Varying an antibody Fv against an HMA domain

The starting design was an antibody Fv modelled against an HMA domain-containing protein from the Microgenomates group. All structures and binding changes described here were predicted by computer, and none was observed in an experiment.

Target sequence: MIKKTYKIKGMHCSSCPMLIEGELEDIGVKSRANYQKQIVEVEIEDERVTDEDIRQAVKRAGYEVEI

Starting design: VH: QVQLVQSGAEVKKPGSSVKVSCKASGGNFSESLIGWVRQAPGQGLEWVGSVLVVFDLTNYARKFQGRVTITADKSSNIAYMELTSLRFEDTAVYYCARSLDEEDEWGFRPGYGAMAVWGQGTTVTVSS VL: QSALTQPPSASGSPGQSVTISCTGTYNYIRNSDYVSWYQQHAGKVPKLMIFEVSKRPSGVPDRFSGSKSGNTASLTVSGLQAEDEADYYCSSFSLKTRLMVFGGGTKLTVL

Predicted starting complex, target first:
């Protein structure tokens, strides 16, 4: 299991985390997004899941990962 | 203090429609999950549907698809549930409920599926 | 037919402990952290007792506890009191689908 934190651009309310967390769950990644800190913390059990997979899931939710 | 106050009891004929209102006071209505749950006489709780208010994002139980519409008006803090093509088995108390507001060092977020505040219930009776 | 199965009844004597089970499919219990428990006294609105499997809202006594193992969530009521006599419902929320389901309910009797 790998734990990572990504900085997120564009969260503007406390309901935004549900959308991000839902898209990450759809690719098998448990997560907790934080609106105030503009981050998402993830737990990756399947090592085949890449940073690009995370970025694309966040993008599908309507947000962007920052570097 | 957070409260949900629902519209009054309704007596309806089969085939008609009912629209139940749920007025929220206190709390952060616009950033919450509002659920609708019914309970037929002597029966258990049954989820009807919900709306994630800020995005107007609705989900309905399969059994109500096509007959239920859930809406929310952020400016008035009122959620609505409309059920059409009423049948005898739709006789129930209809509750609105609001998600738990979790607060941590990072701010508020809705408790997903955890209904902490409940309206008083609206009795809908379908009688011919 | 409910996606979550609860026993229809449970009972215990004052001061004892009772555990109520809630069994569901993988998407509802095993792979979901969004399991809640509600207490409903006759003629009253439901009250949230447990959320996220094991967390207690403010004002709920610590003799109410929740857990899960495999496809089964459990509510344990310890130190039973007469006022604990009520109906108890589990629920699960799927973050993927945003759908919610309730169990059929368990009538808890305090003997």
């Amino acid at each position: 299991m790998i734990k990572k934190t990504y900085k997120i651009k564009g969260m503007h309310c406390s309901s935004c985390p549900m959308l991000i967390e839902g898209e990450l769950e759809d690719i098998g990644v448990k997560s907790r997004a934080n609106y105030q800190k503009q981050i998402v913390e993830v737990e990756i059990e399947d090592e085949r899941v890449t940073d690009e997979d995370i970025r694309q899931a966040v993008k599908r939710a309507g947000y962007e990962v920052e570097i | 203090q957070v409260q949900l106050v629902q519209s009054g009891a309704e007596v309806k004929k089969p085939g008609s429609s009912v629209k139940v209102s749920c007025k929220a006071s206190g709390g952060n209505f616009s950033e919450s999950l509002i659920g609708w749950v019914r309970q037929a006489p002597g029966q258990g709780l049954e989820w009807v549907g919900s709306v994630l208010v800020v995005f107007d994002l609705t989900n309905y139980a399969r059994k109500f698809q096509g007959r239920v519409t859930i809406t929310a008006d952020k400016s008035s803090n009122i959620a609505y549930m409309e059920l059409t093509s009423l049948r005898f088995e739709d006789t129930a108390v209809y509750y609105c409920a609001r998600s738990l507001d979790e607060e941590d060092e990072w701010g508020f977020r809705p408790g997903y599926g955890a209904m902490a505040v409940w309206g008083q219930g609206t009795t809908v009776t379908v009688s011919s | 037919q409910s996606a979550l199965t609860q026993p229809p009844s449970a009972s215990g004597s004052p001061g004892q402990s009772v555990t109520i089970s809630c069994t569901g499919t993988y998407n509802y219990i095993r792979n979901s952290d969004y399991v809640s428990w509600y207490q409903q006294h006759a003629g009253k609105v439901p009250k949230l007792m447990i959320f996220e499997v094991s967390k207690r809202p403010s004002g709920v006594p610590d003799r109410f506890s929740g857990s899960k193992s495999g496809n089964t969530a459990s509510l344990t009521v310890s130190g039973l009191q007469a006022e604990d006599e009520a109906d108890y419902y589990c629920s699960s929320f799927s973050l993927k689908t945003r759908l919610m389901v309730f169990g059929g309910g368990t009538k808890l009797t305090v003997l």

Binder residues carry the prefix H: for the heavy chain or L: for the light chain, and target residues have no prefix. Numbering runs sequentially along each chain and follows no antibody scheme.

The Fv sat across a helix of the target and the strands beside it. Near the start of the helix, H:E31 and the CDR-H2 residues H:L52, H:V54 and H:F55 gathered around C13, S14, S15, M18 and L19. CDR-L3 lay farther along it, from M18 to D26. CDR-H3 touched the helix and also reached the strands, where H:D104 formed a salt bridge with R32 and H:W106 rested on N34, I39 and E41. Each variant was built on the best design so far, called the current lead, and compared with it.

Variant 1 was H:F108G + H:Y112R. The phenylalanine had only grazed S14, while the tyrosine lay against M18 and E21 and hydrogen-bonded to both the M18 backbone and E21. Computed binding was essentially unchanged, and the starting design remained the current lead. The glycine brushed S14 and P17. The arginine kept the M18 contact and formed a salt bridge with E21, but it sat near the positive R32, and H:R109 lost its own bridge to E21. One ion pair seems to have been traded for another.

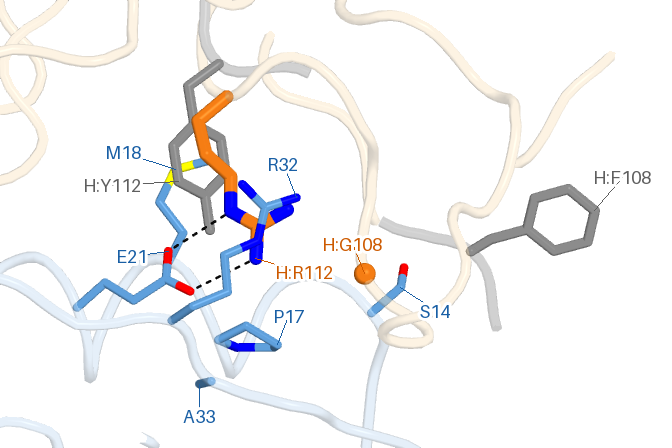
H:F108G + H:Y112R beside target S14, P17, M18, E21 and R32, with old side chains in gray, new ones in orange and target residues in blue. Only one of the repeated predictions is pictured each time, with dashes for its possible hydrogen bonds; a bond that most other predictions lack is treated as absent in the text.

Variant 2 was H:E31L + H:V54L. Both original residues touched C13, and the glutamate also hydrogen-bonded to S14 and, through its backbone, to S15. The pair was predicted to impair binding and was dropped. The model could not place this variant reliably, so its contacts are unknown. A leucine side chain cannot hydrogen-bond to a serine, which makes H:E31L a plausible cause, but the two mutations were not separated.

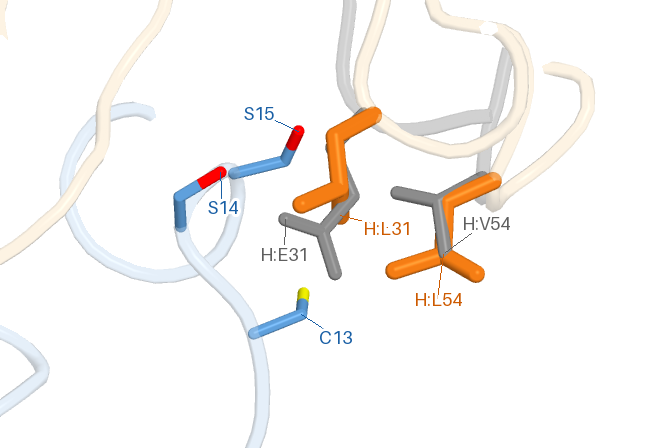
H:E31L + H:V54L laid onto the earlier design's pose, with target C13, S14 and S15.

Variant 3, H:L52G + H:V54A, shortened two CDR-H2 side chains. The leucine had rested on S15 and M18, and the valine on C13. This variant was inferior by the score and was set aside. Its position on the target was again uncertain. Removing so much nonpolar surface may have left the start of the helix poorly covered.

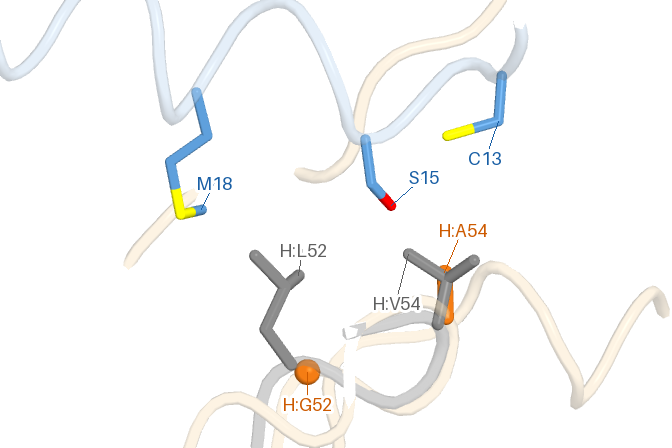
H:L52G + H:V54A superimposed on the earlier design's pose, with target C13, S15 and M18.

Variant 4 was H:D104E, which lengthened the acid paired with R32 by one carbon. It was level with the current lead by the score and was not kept. The glutamate made the same salt bridge, while elsewhere L:K96 lost its bridge to D26. R32 apparently accepted either acid, as might be expected of a long, flexible side chain.

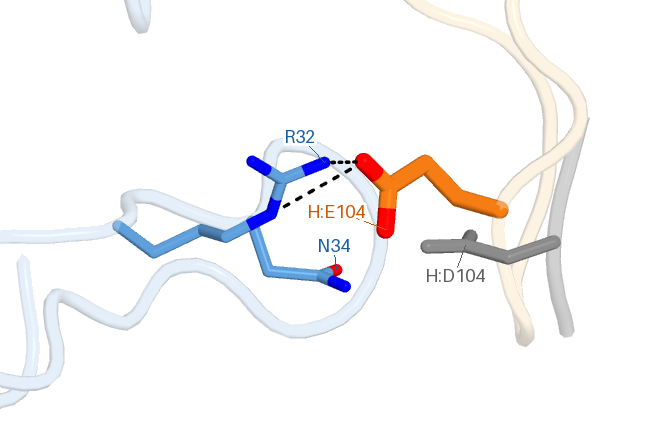
H:D104E with target R32 and N34.

Variant 5 was H:R109S + L:L95Y. The arginine had bridged to E21 and hydrogen-bonded to the A33 backbone, though it lay close to the like charge of R32. The leucine had sat against M18, E21 and G22. Computed binding went down, so the current lead stayed. No dependable pose emerged. Losing the arginine's polar contacts or crowding the helix with a large ring could each account for the result.

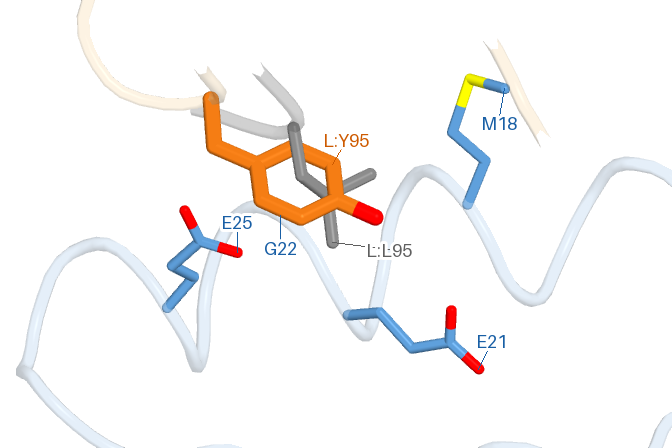
L:L95Y, one of the two mutations, laid onto the earlier design's pose with target M18, E21, G22 and E25.

Variant 6 was H:V54H alone, at the valine touching C13. It was predicted to improve binding and became the current lead. The histidine still lay against C13, and now H:F55 did too. H:E31 exchanged its backbone hydrogen bond to S15 for bonds to that serine's side chain and backbone. A flat, polar ring may suit this cysteine- and serine-rich corner better than valine, partly by settling its neighbors.

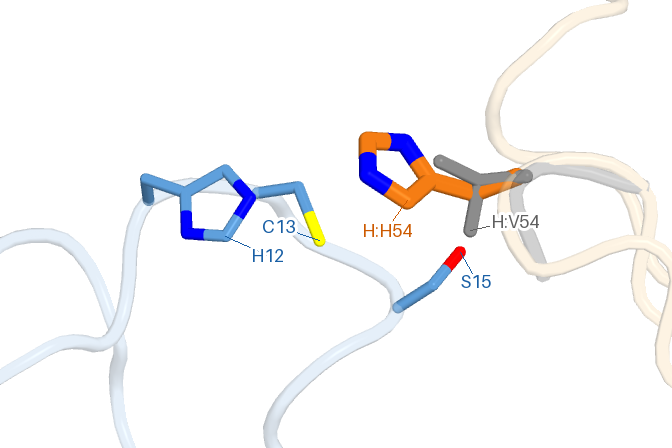
H:V54H with target H12, C13 and S15.

Variant 7 was H:Y112P. In the current lead, the tyrosine lay on M18 and hydrogen-bonded to its backbone and to E21. Computed binding went up, and the proline was carried forward. It made no lasting contact with the target, but the contacts of CDR-H3 were rearranged. H:F108 came to rest on R32 and A33, and H:E103 hydrogen-bonded to Q36, while H:D104 lost its salt bridge and H:W106 its packing on N34 and I39. Proline restricts the backbone, so it probably favored a different fit of the loop against the strands. A residue with several contacts can still be worth replacing.

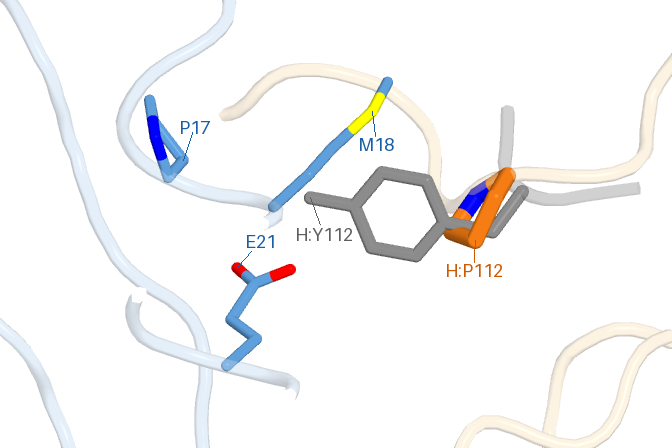
H:Y112P with target P17, M18 and E21.

Variant 8 was H:F55L, at a ring that by now covered C13, S15, C16 and L19. The mutation was predicted to impair binding severely and was discarded. Leucine reached only L19, and a salt bridge gained between L:D33 and K30 did not make up the difference. Being hydrophobic was evidently not enough here. The broad face of phenylalanine was probably needed to span both cysteines and the serine between them.

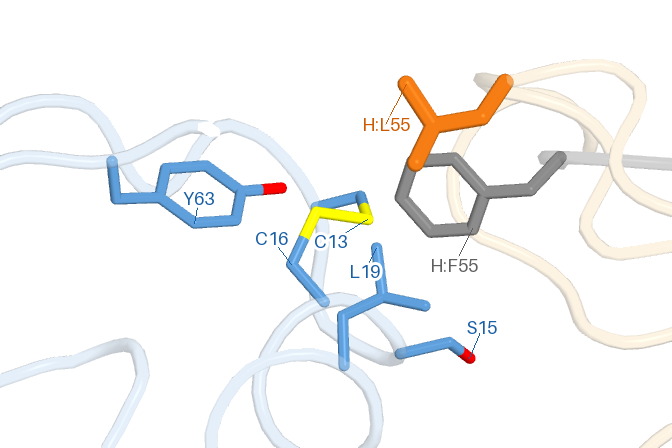
H:F55L with target C13, S15, C16, L19 and Y63.

Variant 9 was L:L95V, at a leucine then lying against E21 and E25. It was inferior by the score, and leucine was retained. Valine touched both glutamates and G22 as well, so its own contacts do not explain the decline. Farther away, H:R109 regained its bridge to E21, along with its closeness to R32, while H:F108 left R32 and A33 and H:E103 left Q36. The shorter side chain may have shifted the Fv enough to undo part of the new CDR-H3 fit.

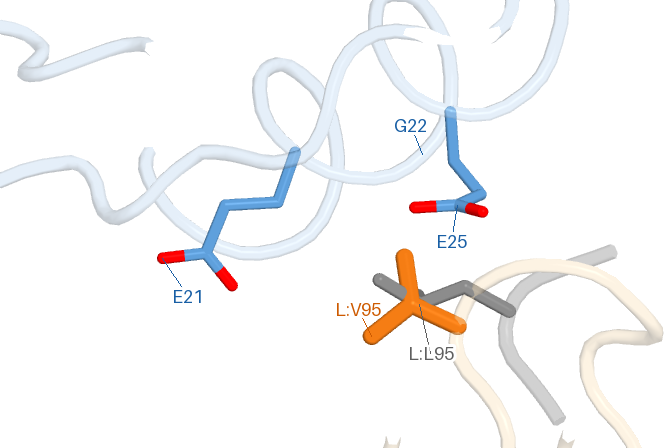
L:L95V with target E21, G22 and E25.

Variant 10 was L:Y34E, at a CDR-L1 tyrosine that only skimmed E21, S31 and R32. Computed binding hardly moved, and the current lead stood. The glutamate found no stable partner. H:D104 recovered its salt bridge with R32 as L:E52 lost one, and H:R109 gave up contacts with S14 and R32. Another acid near R32 seemed only to reshuffle that residue's partners.

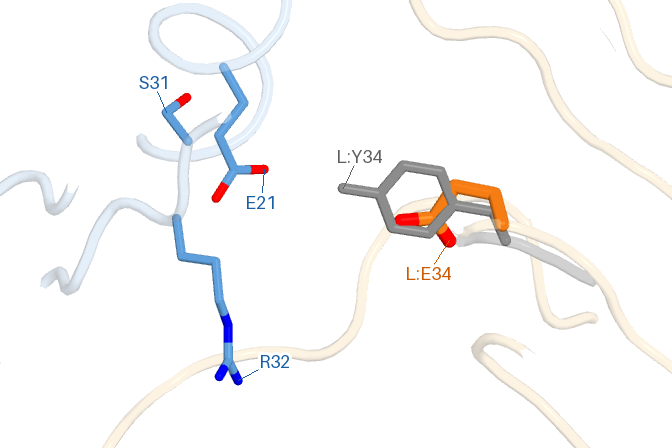
L:Y34E with target E21, S31 and R32.

Variant 11 was H:H54P + H:F108L. The histidine had touched C13, and the phenylalanine had spread over R32, A33, N34 and E41. Computed binding fell steeply, and neither mutation was kept. The proline only grazed S15, and the leucine only S14 and Y35. H:F55 lost C16 and H:E103 lost Q36, although H:D104 and H:W106 recovered their earlier contacts. Both the cysteine patch and the strand face lost a ring, which probably explains the size of the drop, but each mutation's share is unknown.

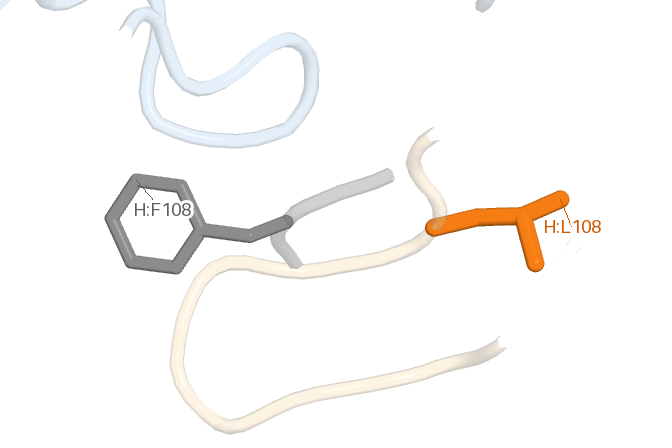
H:F108L, one of the two mutations, with the old binder laid onto the new pose and no target residue near enough to draw.

Variant 12 was H:F108Y, adding a hydroxyl to the same ring on R32, A33, N34 and E41. It was superior by the score and became the current lead. Tyrosine kept the packing on the first three residues and hydrogen-bonded to E41. With no other contact changes noted, the likely explanation is that the ring's tip already pointed toward a carboxylate and could now donate a hydrogen bond to it.

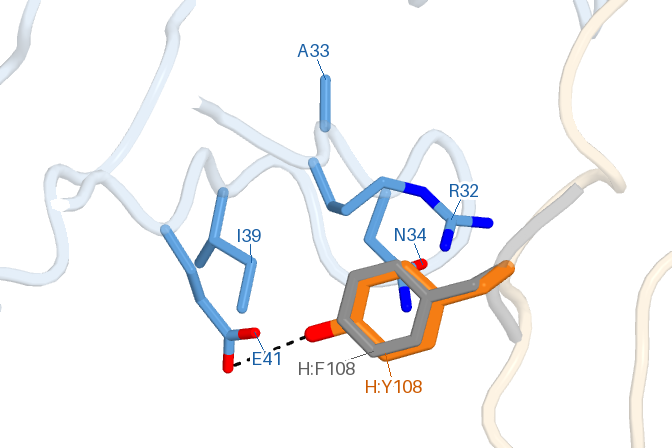
H:F108Y with target R32, A33, N34, I39 and E41.

Variant 13 was L:Y34N + L:S54N. The tyrosine made only glancing contact with R32, and the CDR-L2 serine had no consistent contact. Together they were predicted to improve binding, and both were carried forward. Neither asparagine touched the target steadily, so the contacts do not explain the gain, and it cannot be assigned to either one.

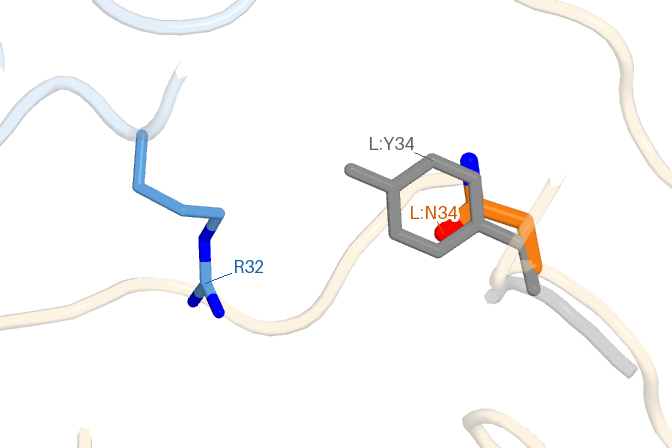
L:Y34N, one of the two mutations, with target R32.

Variant 14 was H:S99P + H:P110R, at two CDR-H3 positions that had no regular contact with the target in the current lead. Computed binding rose, and this variant took over as the current lead. The new residues also stayed clear of the target. However, H:L33 now packed on M18, H:D104 bridged to R32 again, and H:E31 gained a bond to S15 while losing one to S14. H:R109 let go of S15 and R32. Adding one proline and removing another plausibly altered the loop's preferred shape, though only the pair was tested.

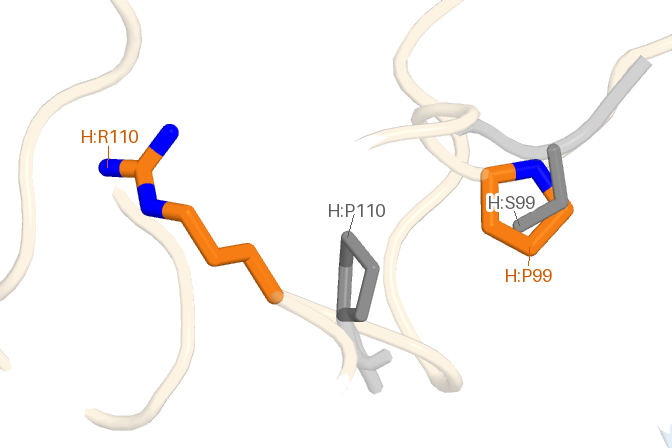
H:S99P + H:P110R, with no target residue close enough to be drawn.

Variant 15 was H:L52V, at the leucine resting on M18. It was predicted to impair binding and was not adopted. Valine lost M18 and merely brushed S15, and H:F55 lost its contacts with C13 and C16. Leucine's extra length probably both reached the methionine and supported the nearby ring, which is consistent with the decline in variant 3, where this position was glycine.

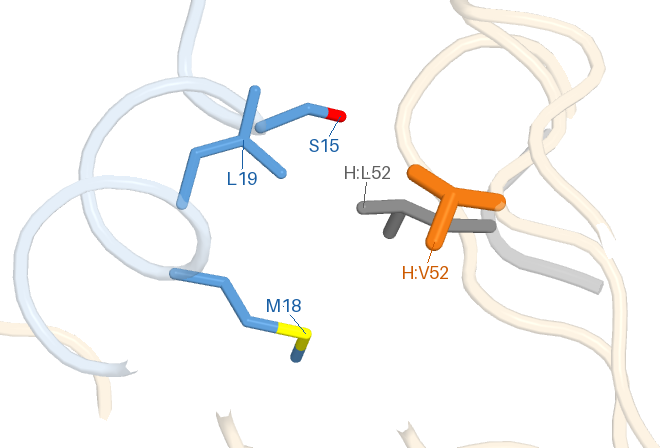
H:L52V with target S15, M18 and L19.

The best design overall was variant 14, which carried H:V54H + H:S99P + H:F108Y + H:P110R + H:Y112P + L:Y34N + L:S54N. It was far superior to the starting design by the score, and its interface was modelled with confidence.

Final design: VH: QVQLVQSGAEVKKPGSSVKVSCKASGGNFSESLIGWVRQAPGQGLEWVGSVLVHFDLTNYARKFQGRVTITADKSSNIAYMELTSLRFEDTAVYYCARPLDEEDEWGYRRGPGAMAVWGQGTTVTVSS VL: QSALTQPPSASGSPGQSVTISCTGTYNYIRNSDNVSWYQQHAGKVPKLMIFEVNKRPSGVPDRFSGSKSGNTASLTVSGLQAEDEADYYCSSFSLKTRLMVFGGGTKLTVL

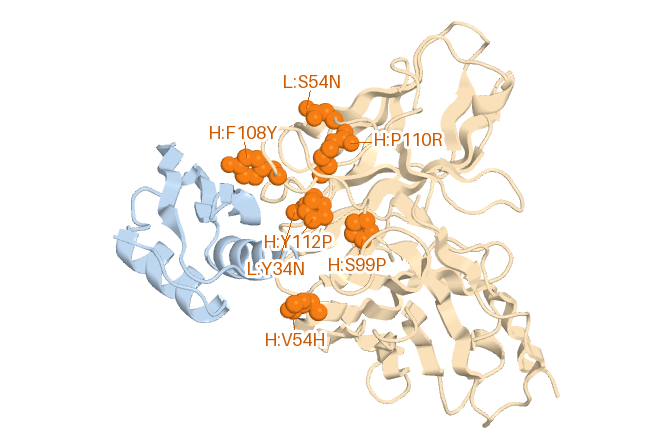
The whole final complex, with the target in pale blue, the binder in pale orange and side chains that differ from the start as orange spheres.

The predictions favored a binder that covered both the helix and the neighboring strands. At the start of the helix, they favored phenylalanine at H:55 across C13, S15, C16 and L19, with histidine at H:54 and a hydrogen-bonding glutamate at H:31. M18 was surrounded by the long side chains of H:L33, H:L52, L:L95 and L:R98. The acidic end of the helix was met by L:K96, bridging to E23 and D26, and by hydrogen bonds from CDR-L3 to E25, although the lysine was never varied.

On the strands, the predictions favored tyrosine at H:108, lying over R32, A33 and N34 and bonding to E41. H:D104 and L:D33 paired with R32 and K30, but the bridge to R32 came and went and appeared less decisive. The preferred CDR-H3 had proline at H:112, together with the pair H:P99 and H:R110, and all three probably acted through loop shape. The changes to avoid were smaller side chains at H:55, H:52 and L:95 and, with less certainty because they were tested only in pairs, leucine at H:31 and the loss of the rings at H:54 and H:108.